# Fitting an antibody to the helices and loop of Stage V sporulation protein S

The site on bacterial Stage V sporulation protein S posed a mixed chemical problem. Its helices placed positively charged lysines near nonpolar side chains, and an adjoining loop exposed polar amides. An antibody Fv had to cover the greasy surface while compensating any polar groups it cut off from water.

Nothing was measured at the bench: all structures were computed, and each effect was judged from the predicted interface.

Target sequence: MEVLKVSAQSNPKAVAGALTAVFRQHGKAEVQAVGAGAVNQAVKAIAIARGFIAPNGIDLVMIPAFAEINIDGEERTAIKFIVEPR

Starting Fv: VH: EVQLVESGGGLVKPGGSLRLSCAASGFTFSYYDMHWVRQTPEKRLEWVATIESMTGSTYFPDSVKGRFTISRDNAKNSLYLQMNSLRAEDTAVYYCARDGDYTVSPTDVYTVVWGQGTTVTVSS VL: DIVMTQTPLSLSVTPGQPASISCKSSQRLSLSYRILFLNWYLQKPGQSPQLLIYYGSFRASGVPDRFSGSGSGTDFTLKISRVEAEDVGVYYCMQELQITGTFGGGTKVEIK

The predicted pose of the binder on its target:
């Protein structure tokens, strides 16, 4: 399952569309954000995605967690959002 | 009916400043993200500013960053674009635009509502 | 900013014949899934731009099925299977992967 990587410059509408597509295919999705700006865009995208998926009778929720990732050969801490049905 | 009416365009010399206004009606203005988009005489389209309804965060492309600012007055249902250090390449018709409705289908999310435009000419 | 390069600059098409418009981006317009964050718009004479295609290939509500979009991560195509008089105008691609969205230079379509 692919992890959706979000930056401060990401369009929340685009991330919401990708998130919805991943969720429809796999029954869950993961979003990864490094830094405050990326976290803001990720949360907005998840909120938009709830509107996209609600007509299917599904109530999306998110669970934040820390994750270690590699950027340019160095480990860094990110926020991961696990998106799943309630 | 949703309406967006731009004003404040005109002729200005390079290096000058101009402030555009957009009067909004027919919808709850404070709910929507708002944009400015310009169309040059060559018919190129450029998105030039966004202000988010929830956070007030603003976004600009590199071509205008540092020269343009965007603001809104929700009590007056008004959007503004302050343009400083104007250049000949800023000559365009400037459109006020309301972002799509985020609570419905993807078509509606990407359906932007446009105003009628106001013309800015930057010339010596 | 992501640069969008659109070709050709203009097309003159006999009614009923196909047309094809190309758009290339300076970087990939996909996230982790194969959804493409490229939209196509048509600006008819005297009107504001209207959405034709979103996510690279999905037709917006009310858009005839003679319009189709396709592409890969950086190369995108809009096809009109049979051009009609009402299809005259300027076509734009636009990336919306980033909040600082950018347009292609436009393609003018005319009937000859």
């Amino acid at each position: 399952m692919e992890v959706l990587k979000v930056s401060a410059q990401s369009n929340p509408k685009a991330v919401a569309g990708a998130l919805t597509a991943v969720f429809r295919q796999h029954g869950k999705a993961e979003v990864q954000a490094v830094g405050a700006g990326a976290v803001n865009q990720a949360v907005k995208a998840i909120a938009i995605a709830r509107g996209f998926i609600a007509p299917n009778g599904i109530d999306l929720v998110m669970i934040p967690a820390f994750a270690e990732i590699n950027i340019d050969g160095e480990e860094r801490t990110a926020i991961k959002f696990i998106v799943e049905p309630r | 009916e949703v309406q967006l009416v731009e004003s404040g365009g005109g002729l200005v010399k390079p290096g000058g400043s101009l402030r555009l206004s957009c009067a909004a009606s027919g919808f709850t203005f404070s709910y929507y993200d708002m944009h400015w988009v310009r169309q040059t005489p060559e018919k190129r389209l450029e998105w030039v500013a966004t202000i988010e309804s929830m956070t007030g965060s603003t976004y600009f492309p590199d071509s205008v960053k540092g020269r343009f600012t965007i603001s809104r007055d929700n009590a007056k249902n008004s959007l503004y674009l302050q343009m400083n250090s104007l250049r000949a390449e800023d000559t365009a018709v400037y459109y006020c635009a309301r972002d799509g409705d985020y609570t419905v289908s993807p078509t509606d999310v990407y359906t932007v509502v446009w105003g009628q435009g106001t013309t800015v000419t930057v010339s010596s | 900013d992501i640069v969008m390069t659109q070709t050709p600059l203009s097309l003159s098409v006999t009614p009923g014949q196909p047309a094809s418009i190309s758009c290339k981006s300076s970087q990939r317009l996909s996230l982790s899934y194969r959804i493409l964050f490229l939209n196509w718009y048509l600006q008819k004479p005297g009107q504001s731009p209207q959405l034709l295609i979103y996510y690279g290939s999905f037709r917006a509500s009310g858009v005839p099925d003679r319009f189709s979009g396709s592409g890969s991560g950086t190369d995108f195509t809009l096809k009109i299977s049979r051009v009609e008089a009402e299809d005259v105008g300027v076509y734009y691609c636009m990336q919306e992967l980033q909040i600082t969205g950018t347009f292609g230079g436009g393609t003018k379509v005319e009937i000859k």

Numbering runs sequentially along each chain. Antibody residues are labelled heavy or light, and unlabelled residues belong to the target. Each mutant was built on the incumbent, the best design up to that point.

## The light CDR3 and its flanks

Mutant 1 was heavy p.Tyr59Glu + light p.Glu96Thr. Heavy Tyr59 had grazed Gln41, while light Glu96 had made a backbone hydrogen bond to Asn11 and a salt bridge with Lys13. The modelled interface deteriorated sharply, leaving no reliable pose. Losing an acid beside Lys13 may have contributed, but the two mutations could not be separated.

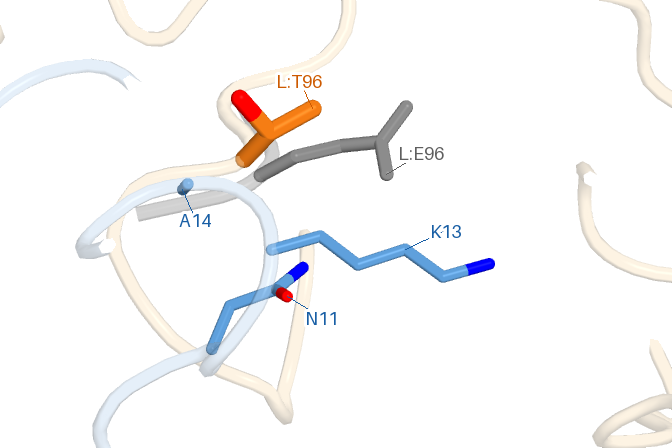
Light p.Glu96Thr near target Asn11, Lys13 and Ala14, with the old side chain gray, the new one orange and target residues blue. Dashes in these pictures mark polar contacts in a single prediction; only those that persist from model to model count as bonds in the text.

Mutant 2 combined light p.Tyr33Lys + p.Ile99Thr. Light Tyr33 had rested on Ala21, Val22 and Gln25, hydrogen bonding to the last; light Ile99 had packed against Gln9 and paired with its backbone. The predicted effect was neutral, and the starting design stayed. The new lysine only brushed Glu2, while the threonine kept the backbone bond, suggesting that the lost side-chain contacts were dispensable.

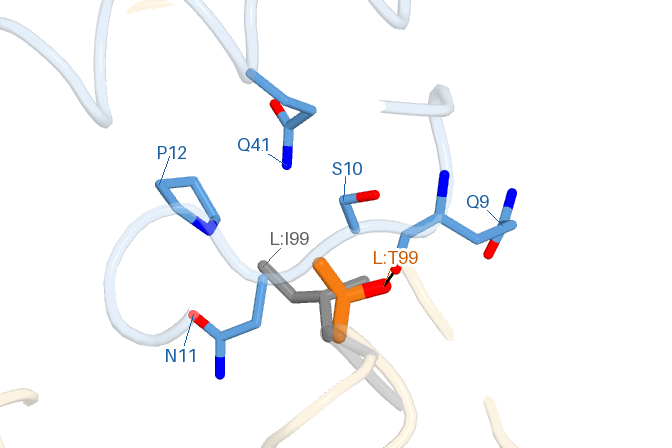
Light p.Ile99Thr beside target Gln9 to Pro12 and Gln41.

In mutant 3, heavy p.Glu52Leu + light p.Glu96Tyr replaced the acids paired with Lys44 and Lys13, respectively. It scored far below the incumbent and could not be placed with confidence. Depriving both lysines of a charged partner was a plausible cause.

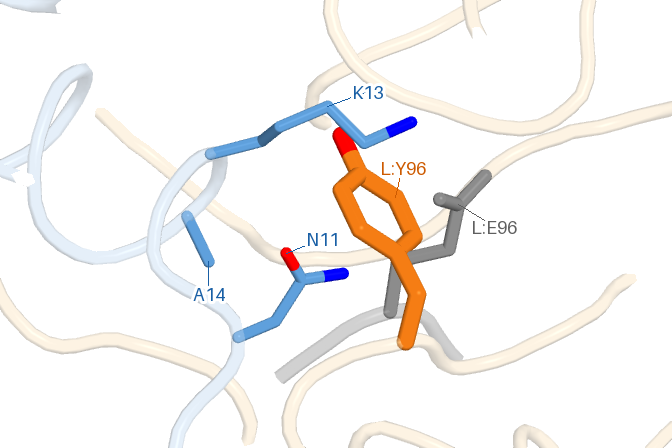
Light p.Glu96Tyr laid onto the earlier pose, with target Asn11, Lys13 and Ala14.

Mutant 4 carried only light p.Ile99Pro, at the residue paired backbone to backbone with Gln9. It was expected to reduce affinity greatly, and no dependable pose emerged. Proline lacks an amide hydrogen and restricts loop shape. Since threonine had been tolerated, the backbone probably mattered more here than the side chain.

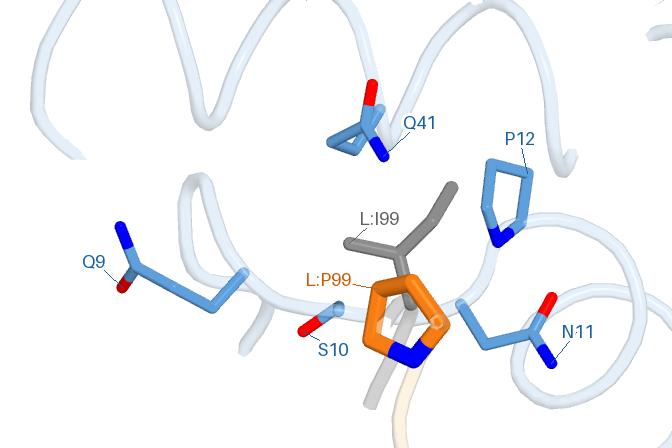
Light p.Ile99Pro beside target Gln9 to Pro12 and Gln41.

## The light CDR1 and heavy loops along the helices

Mutant 5 was heavy p.Ser57Asp + light p.Leu31Phe. Heavy Ser57 had lacked a stable contact, and light Leu31 had lain against Val15 and Ala18. The modelled interface improved, making this the incumbent. The aspartate paired with Lys44, and the phenylalanine extended the packing to Leu4. Elsewhere, heavy Pro106 gained Thr20 and light Glu96 lost its salt bridge. The larger ring may have filled the nonpolar patch better, although neither mutation was tested alone.

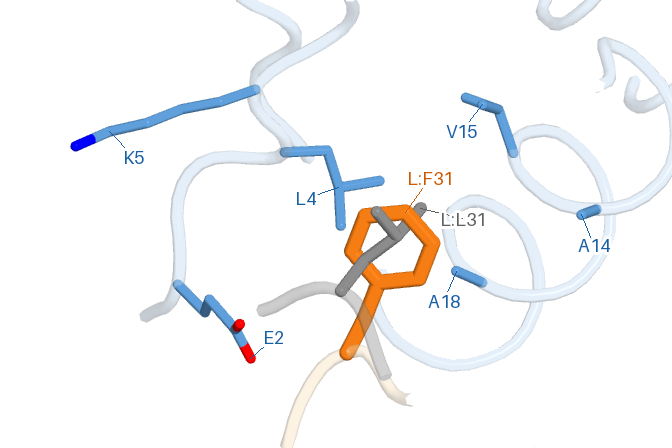
Light p.Leu31Phe among target Leu4, Ala14, Val15 and Ala18.

Mutant 6 introduced light p.Tyr33Phe + p.Leu97Asn. In the incumbent, light Tyr33 contacted Glu2, Val22 and Gln25 and hydrogen bonded to His26, while light Leu97 paired with the Asn11 backbone. The predicted effect was negative. That backbone bond survived, but the phenylalanine merely skimmed Glu2, and packing was lost between light Phe31 and Ala18 and between light Ile99 and Asn11. Either mutation might have unsettled the light loops.

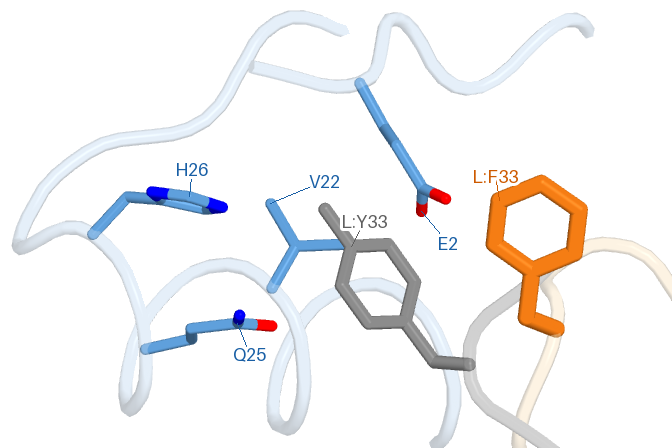
Light p.Tyr33Phe with target Glu2, Val22, Gln25 and His26.

Mutant 7 joined heavy p.Asp33Ile + heavy p.Asp57Glu + light p.Ile35Gln. The original residues had, respectively, grazed Lys13, formed a salt bridge with Lys44, and brushed Gly17, Ala18 and Ala21. The set was expected to hurt. Heavy Glu57 kept the bridge and added a hydrogen bond to Asn40, but heavy Ile33 found no partner, light Gln35 stayed marginal, and heavy Thr55 left Lys44. Removing an acid near Lys13 or putting an amide over nonpolar surface may have outweighed the new bond.

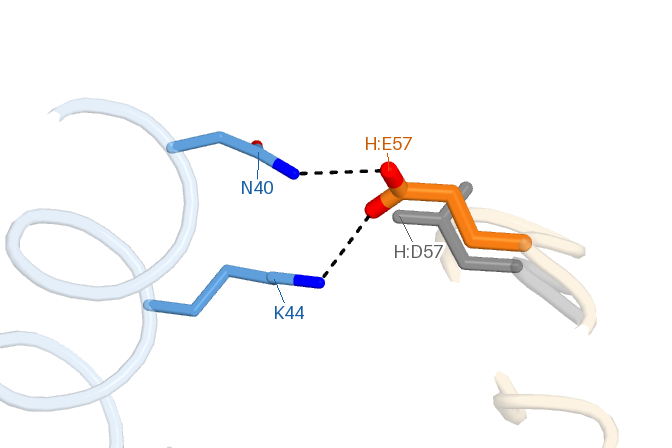
Heavy p.Asp57Glu beside target Asn40 and Lys44.

Mutant 8 was heavy p.Pro106Leu + light p.Phe31Gly. The proline had covered Thr20 and Phe52, and the phenylalanine Leu4, Val15 and Ala18. It scored below the incumbent. The leucine retained only Phe52, and the glycine made no lasting contact, so reduced nonpolar burial was a likely cost.

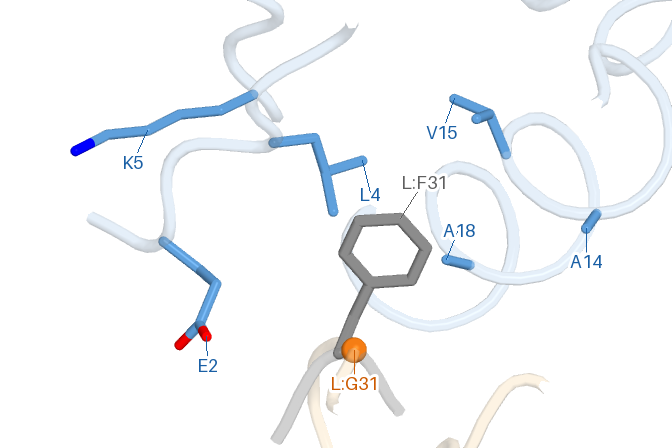
Light p.Phe31Gly facing target Leu4, Ala14, Val15 and Ala18.

Mutant 9, heavy p.Tyr59Leu + light p.Tyr33His, exchanged two tyrosines. The heavy one had hydrogen bonded to Gln41 and Lys44; the light one had engaged Glu2, Val22, Gln25 and His26. The modelled interface deteriorated. The leucine held no contact, the histidine scarcely reached Glu2, and heavy Pro106 lost Thr20 and Phe52. Because light Tyr33 had been replaceable earlier, the lost heavy-chain bonds were a reasonable but unproven explanation.

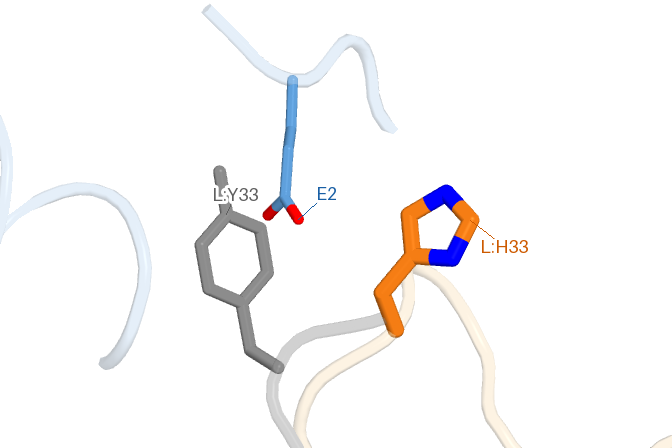
Light p.Tyr33His near target Glu2, with the old binder laid onto the new pose.

## The heavy loops around the target lysines

In mutant 10, heavy p.Thr55Trp + p.Asp99Tyr replaced a threonine lying against Lys44 and an aspartate paired with Lys13. The pair was expected to reduce affinity. The tryptophan only grazed Asn40 and Lys44, the tyrosine made no steady contact, and heavy Pro106 lost Thr20. New contacts from heavy Asp57 to Asn40 and light Tyr33 to Ala21 apparently could not offset the losses at the lysines.

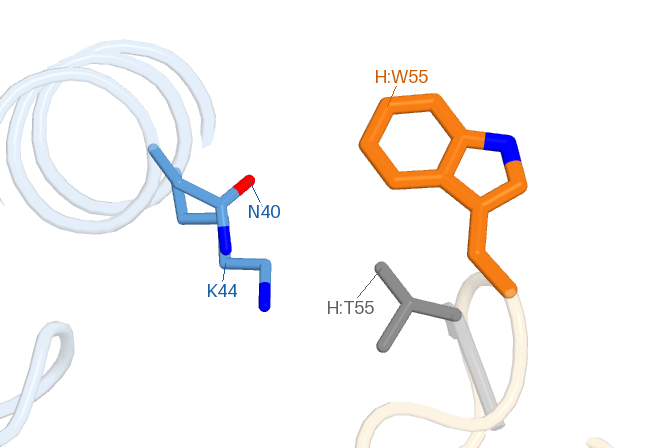
Heavy p.Thr55Trp beside target Asn40 and Lys44.

Mutant 11 carried heavy p.Asp57Ala alone, removing a salt bridge to Lys44. It scored above the incumbent and replaced it. The alanine had no stable contact, but the pose shifted: heavy Asp33 paired with Lys44, heavy Met54 packed against that lysine, and heavy Val109 met Lys13. Heavy Thr55 lost its packing and heavy Tyr59 its hydrogen bonds. The small neutral residue seemingly allowed a better overall fit.

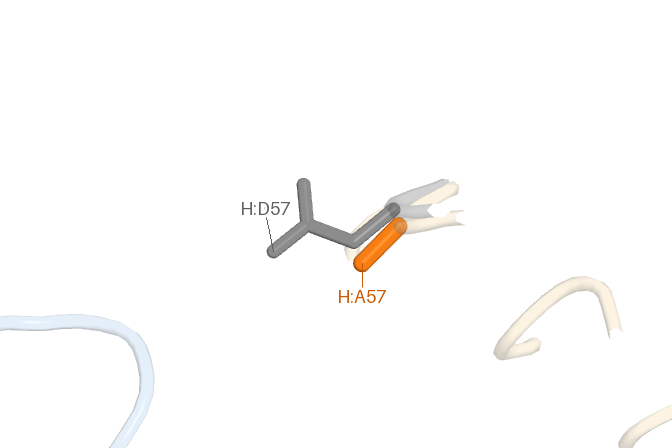
Heavy p.Asp57Ala, with the old binder laid onto the new pose and no target residue close enough to draw.

## The CDR3 loops and target Asn11

Mutant 12 was heavy p.Asp101Gln + light p.Glu96Asn + light p.Gly101Tyr. Only light Glu96 had held a steady contact, its backbone bond to Asn11. The predicted effect was negative. That bond persisted, and the tyrosine brushed Asn11. Heavy Asp33 switched from Lys44 to Lys13 and heavy Tyr59 regained Lys44, while heavy Met54 and heavy Val109 lost their lysine contacts. Removing two acids opposite a basic surface may have been responsible.

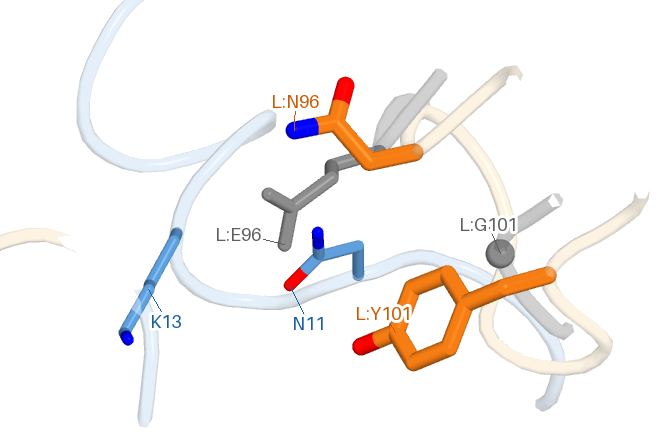
Light p.Glu96Asn + p.Gly101Tyr with target Asn11 and Lys13.

Mutant 13 combined heavy p.Gly100Ala + light p.Leu97Phe + light p.Gly101Tyr. Neither glycine had engaged the target consistently; the leucine had paired with the Asn11 backbone. The set was expected to enhance affinity and was carried forward. Light Phe97 preserved the pairing, and light Tyr101 now hydrogen bonded to Asn11. Heavy Tyr59 gained Lys44, heavy Ser105 gained Phe52 and light Phe31 gained Val15, although heavy Asp33 lost its bridge and heavy Val109 its packing. The tyrosine's bond may have helped, but its value appeared to depend on the accompanying mutations.

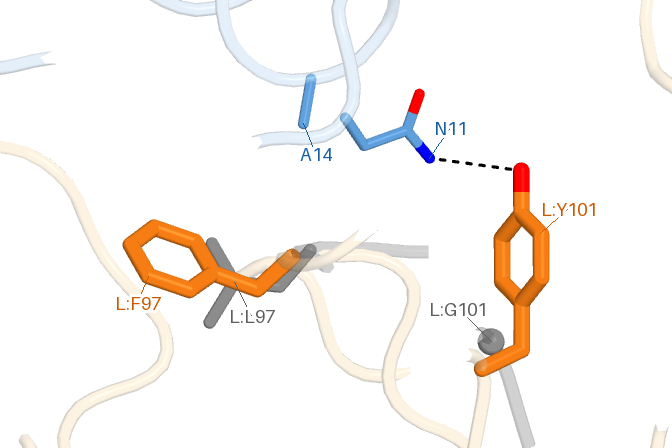
Light p.Leu97Phe + p.Gly101Tyr with target Asn11 and Ala14.

## The heavy CDR3 tip and light CDR1

Mutant 14 was heavy p.Ser105Met + light p.Phe31Val + light p.Glu96Ser. The serine had touched Phe52, the phenylalanine had spanned Leu4, Ala14, Val15 and Ala18, and the glutamate had made the backbone bond to Asn11. The modelled interface deteriorated severely. The Phe52 and Asn11 contacts remained, but the valine hardly reached Ala18, which light Phe37 also lost. An underfilled nonpolar patch was a likely cause, perhaps compounded by the missing charge.

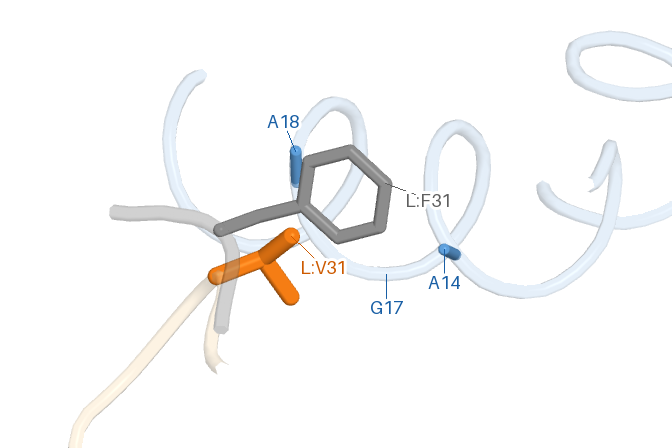
Light p.Phe31Val near target Ala14, Gly17 and Ala18, with the old binder laid onto the new pose.

Mutant 15 paired heavy p.Val104Tyr + light p.Tyr33Lys. Heavy Val104 had skimmed Phe52, while light Tyr33 had covered Ala21, Val22 and Gln25, hydrogen bonding to the last. It scored about level with the incumbent, which was retained. Heavy Tyr104 stayed peripheral and light Lys33 had no stable partner, again suggesting that the light-chain ring was dispensable.

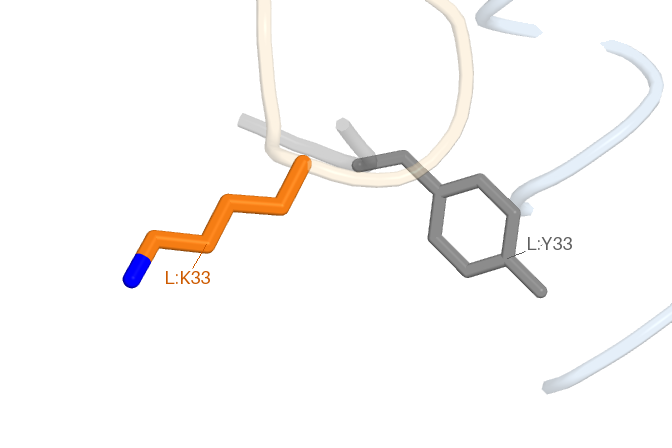
Light p.Tyr33Lys, with the old binder laid onto the new pose and no target residue near enough to draw.

Mutant 16 was heavy p.Tyr102Thr + light p.Tyr33Lys. Heavy Tyr102 had lain against Lys13 and Ile48, and light Tyr33 against Ala21, Val22 and Gln25. The predicted effect was positive, and both mutations were kept. The threonine retained Lys13, the lysine just reached Glu2, and neighbouring light Arg34 took over Ala21 and Val22. That handover may have helped, but the lysine had appeared in neutral mutants before, so the gain could have come from the threonine or the combination.

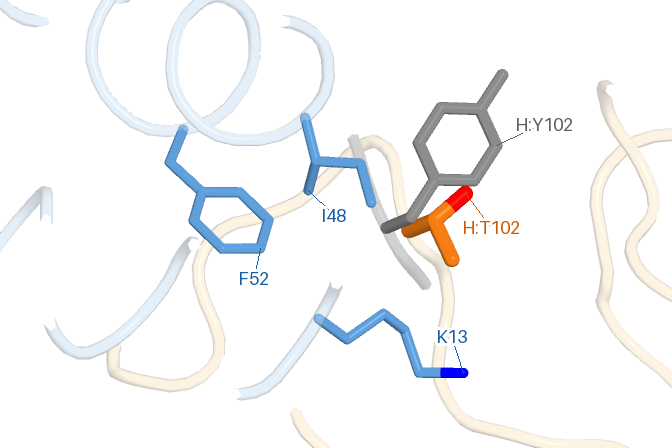
Heavy p.Tyr102Thr with target Lys13, Ile48 and Phe52.

## The whole interface

Mutant 16 was the best design, scoring far above the start with a confidently predicted interface. It carried heavy p.Ser57Ala + p.Gly100Ala + p.Tyr102Thr and light p.Leu31Phe + p.Tyr33Lys + p.Leu97Phe + p.Gly101Tyr.

Final Fv: VH: EVQLVESGGGLVKPGGSLRLSCAASGFTFSYYDMHWVRQTPEKRLEWVATIESMTGATYFPDSVKGRFTISRDNAKNSLYLQMNSLRAEDTAVYYCARDADTTVSPTDVYTVVWGQGTTVTVSS VL: DIVMTQTPLSLSVTPGQPASISCKSSQRLSFSKRILFLNWYLQKPGQSPQLLIYYGSFRASGVPDRFSGSGSGTDFTLKISRVEAEDVGVYYCMQEFQITYTFGGGTKVEIK

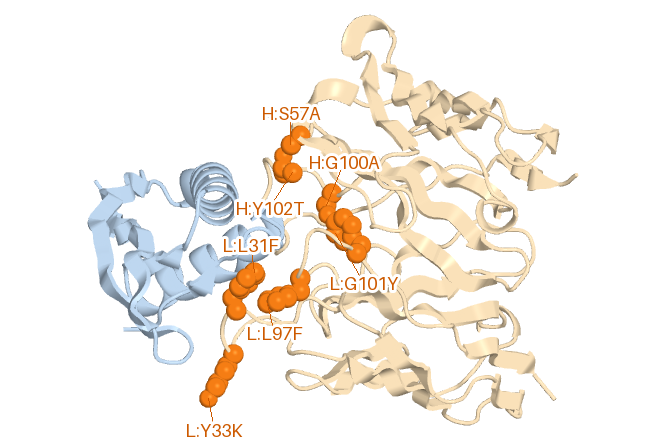
The final complex, with the target pale blue, the binder pale orange and side chains differing from the start as orange spheres.

The predictions favored acids facing the target lysines: heavy Asp33 and heavy Asp99 at Lys13, and heavy Glu52 at Lys44, supported by a hydrogen bond from heavy Tyr59. They favored a large nonpolar side chain at light position 31 over Leu4, Ala14, Val15 and Ala18, with light Phe37 alongside. Light Arg34 covered Ala21 and Val22 and paired with Glu2, while heavy Ser105 and heavy Pro106 covered Phe52. Light positions 96, 97 and 99 held Gln9 and Asn11 through backbone bonds, joined by light Tyr101.

The predictions disfavored proline at light position 99 most clearly. Mutants that shrank light Phe31, replaced heavy Tyr59 or light Glu96, or removed those heavy-chain acids also fared worse, although each carried other mutations. An additional salt bridge was not automatically useful: at heavy position 57, the models preferred alanine to an aspartate paired with Lys44.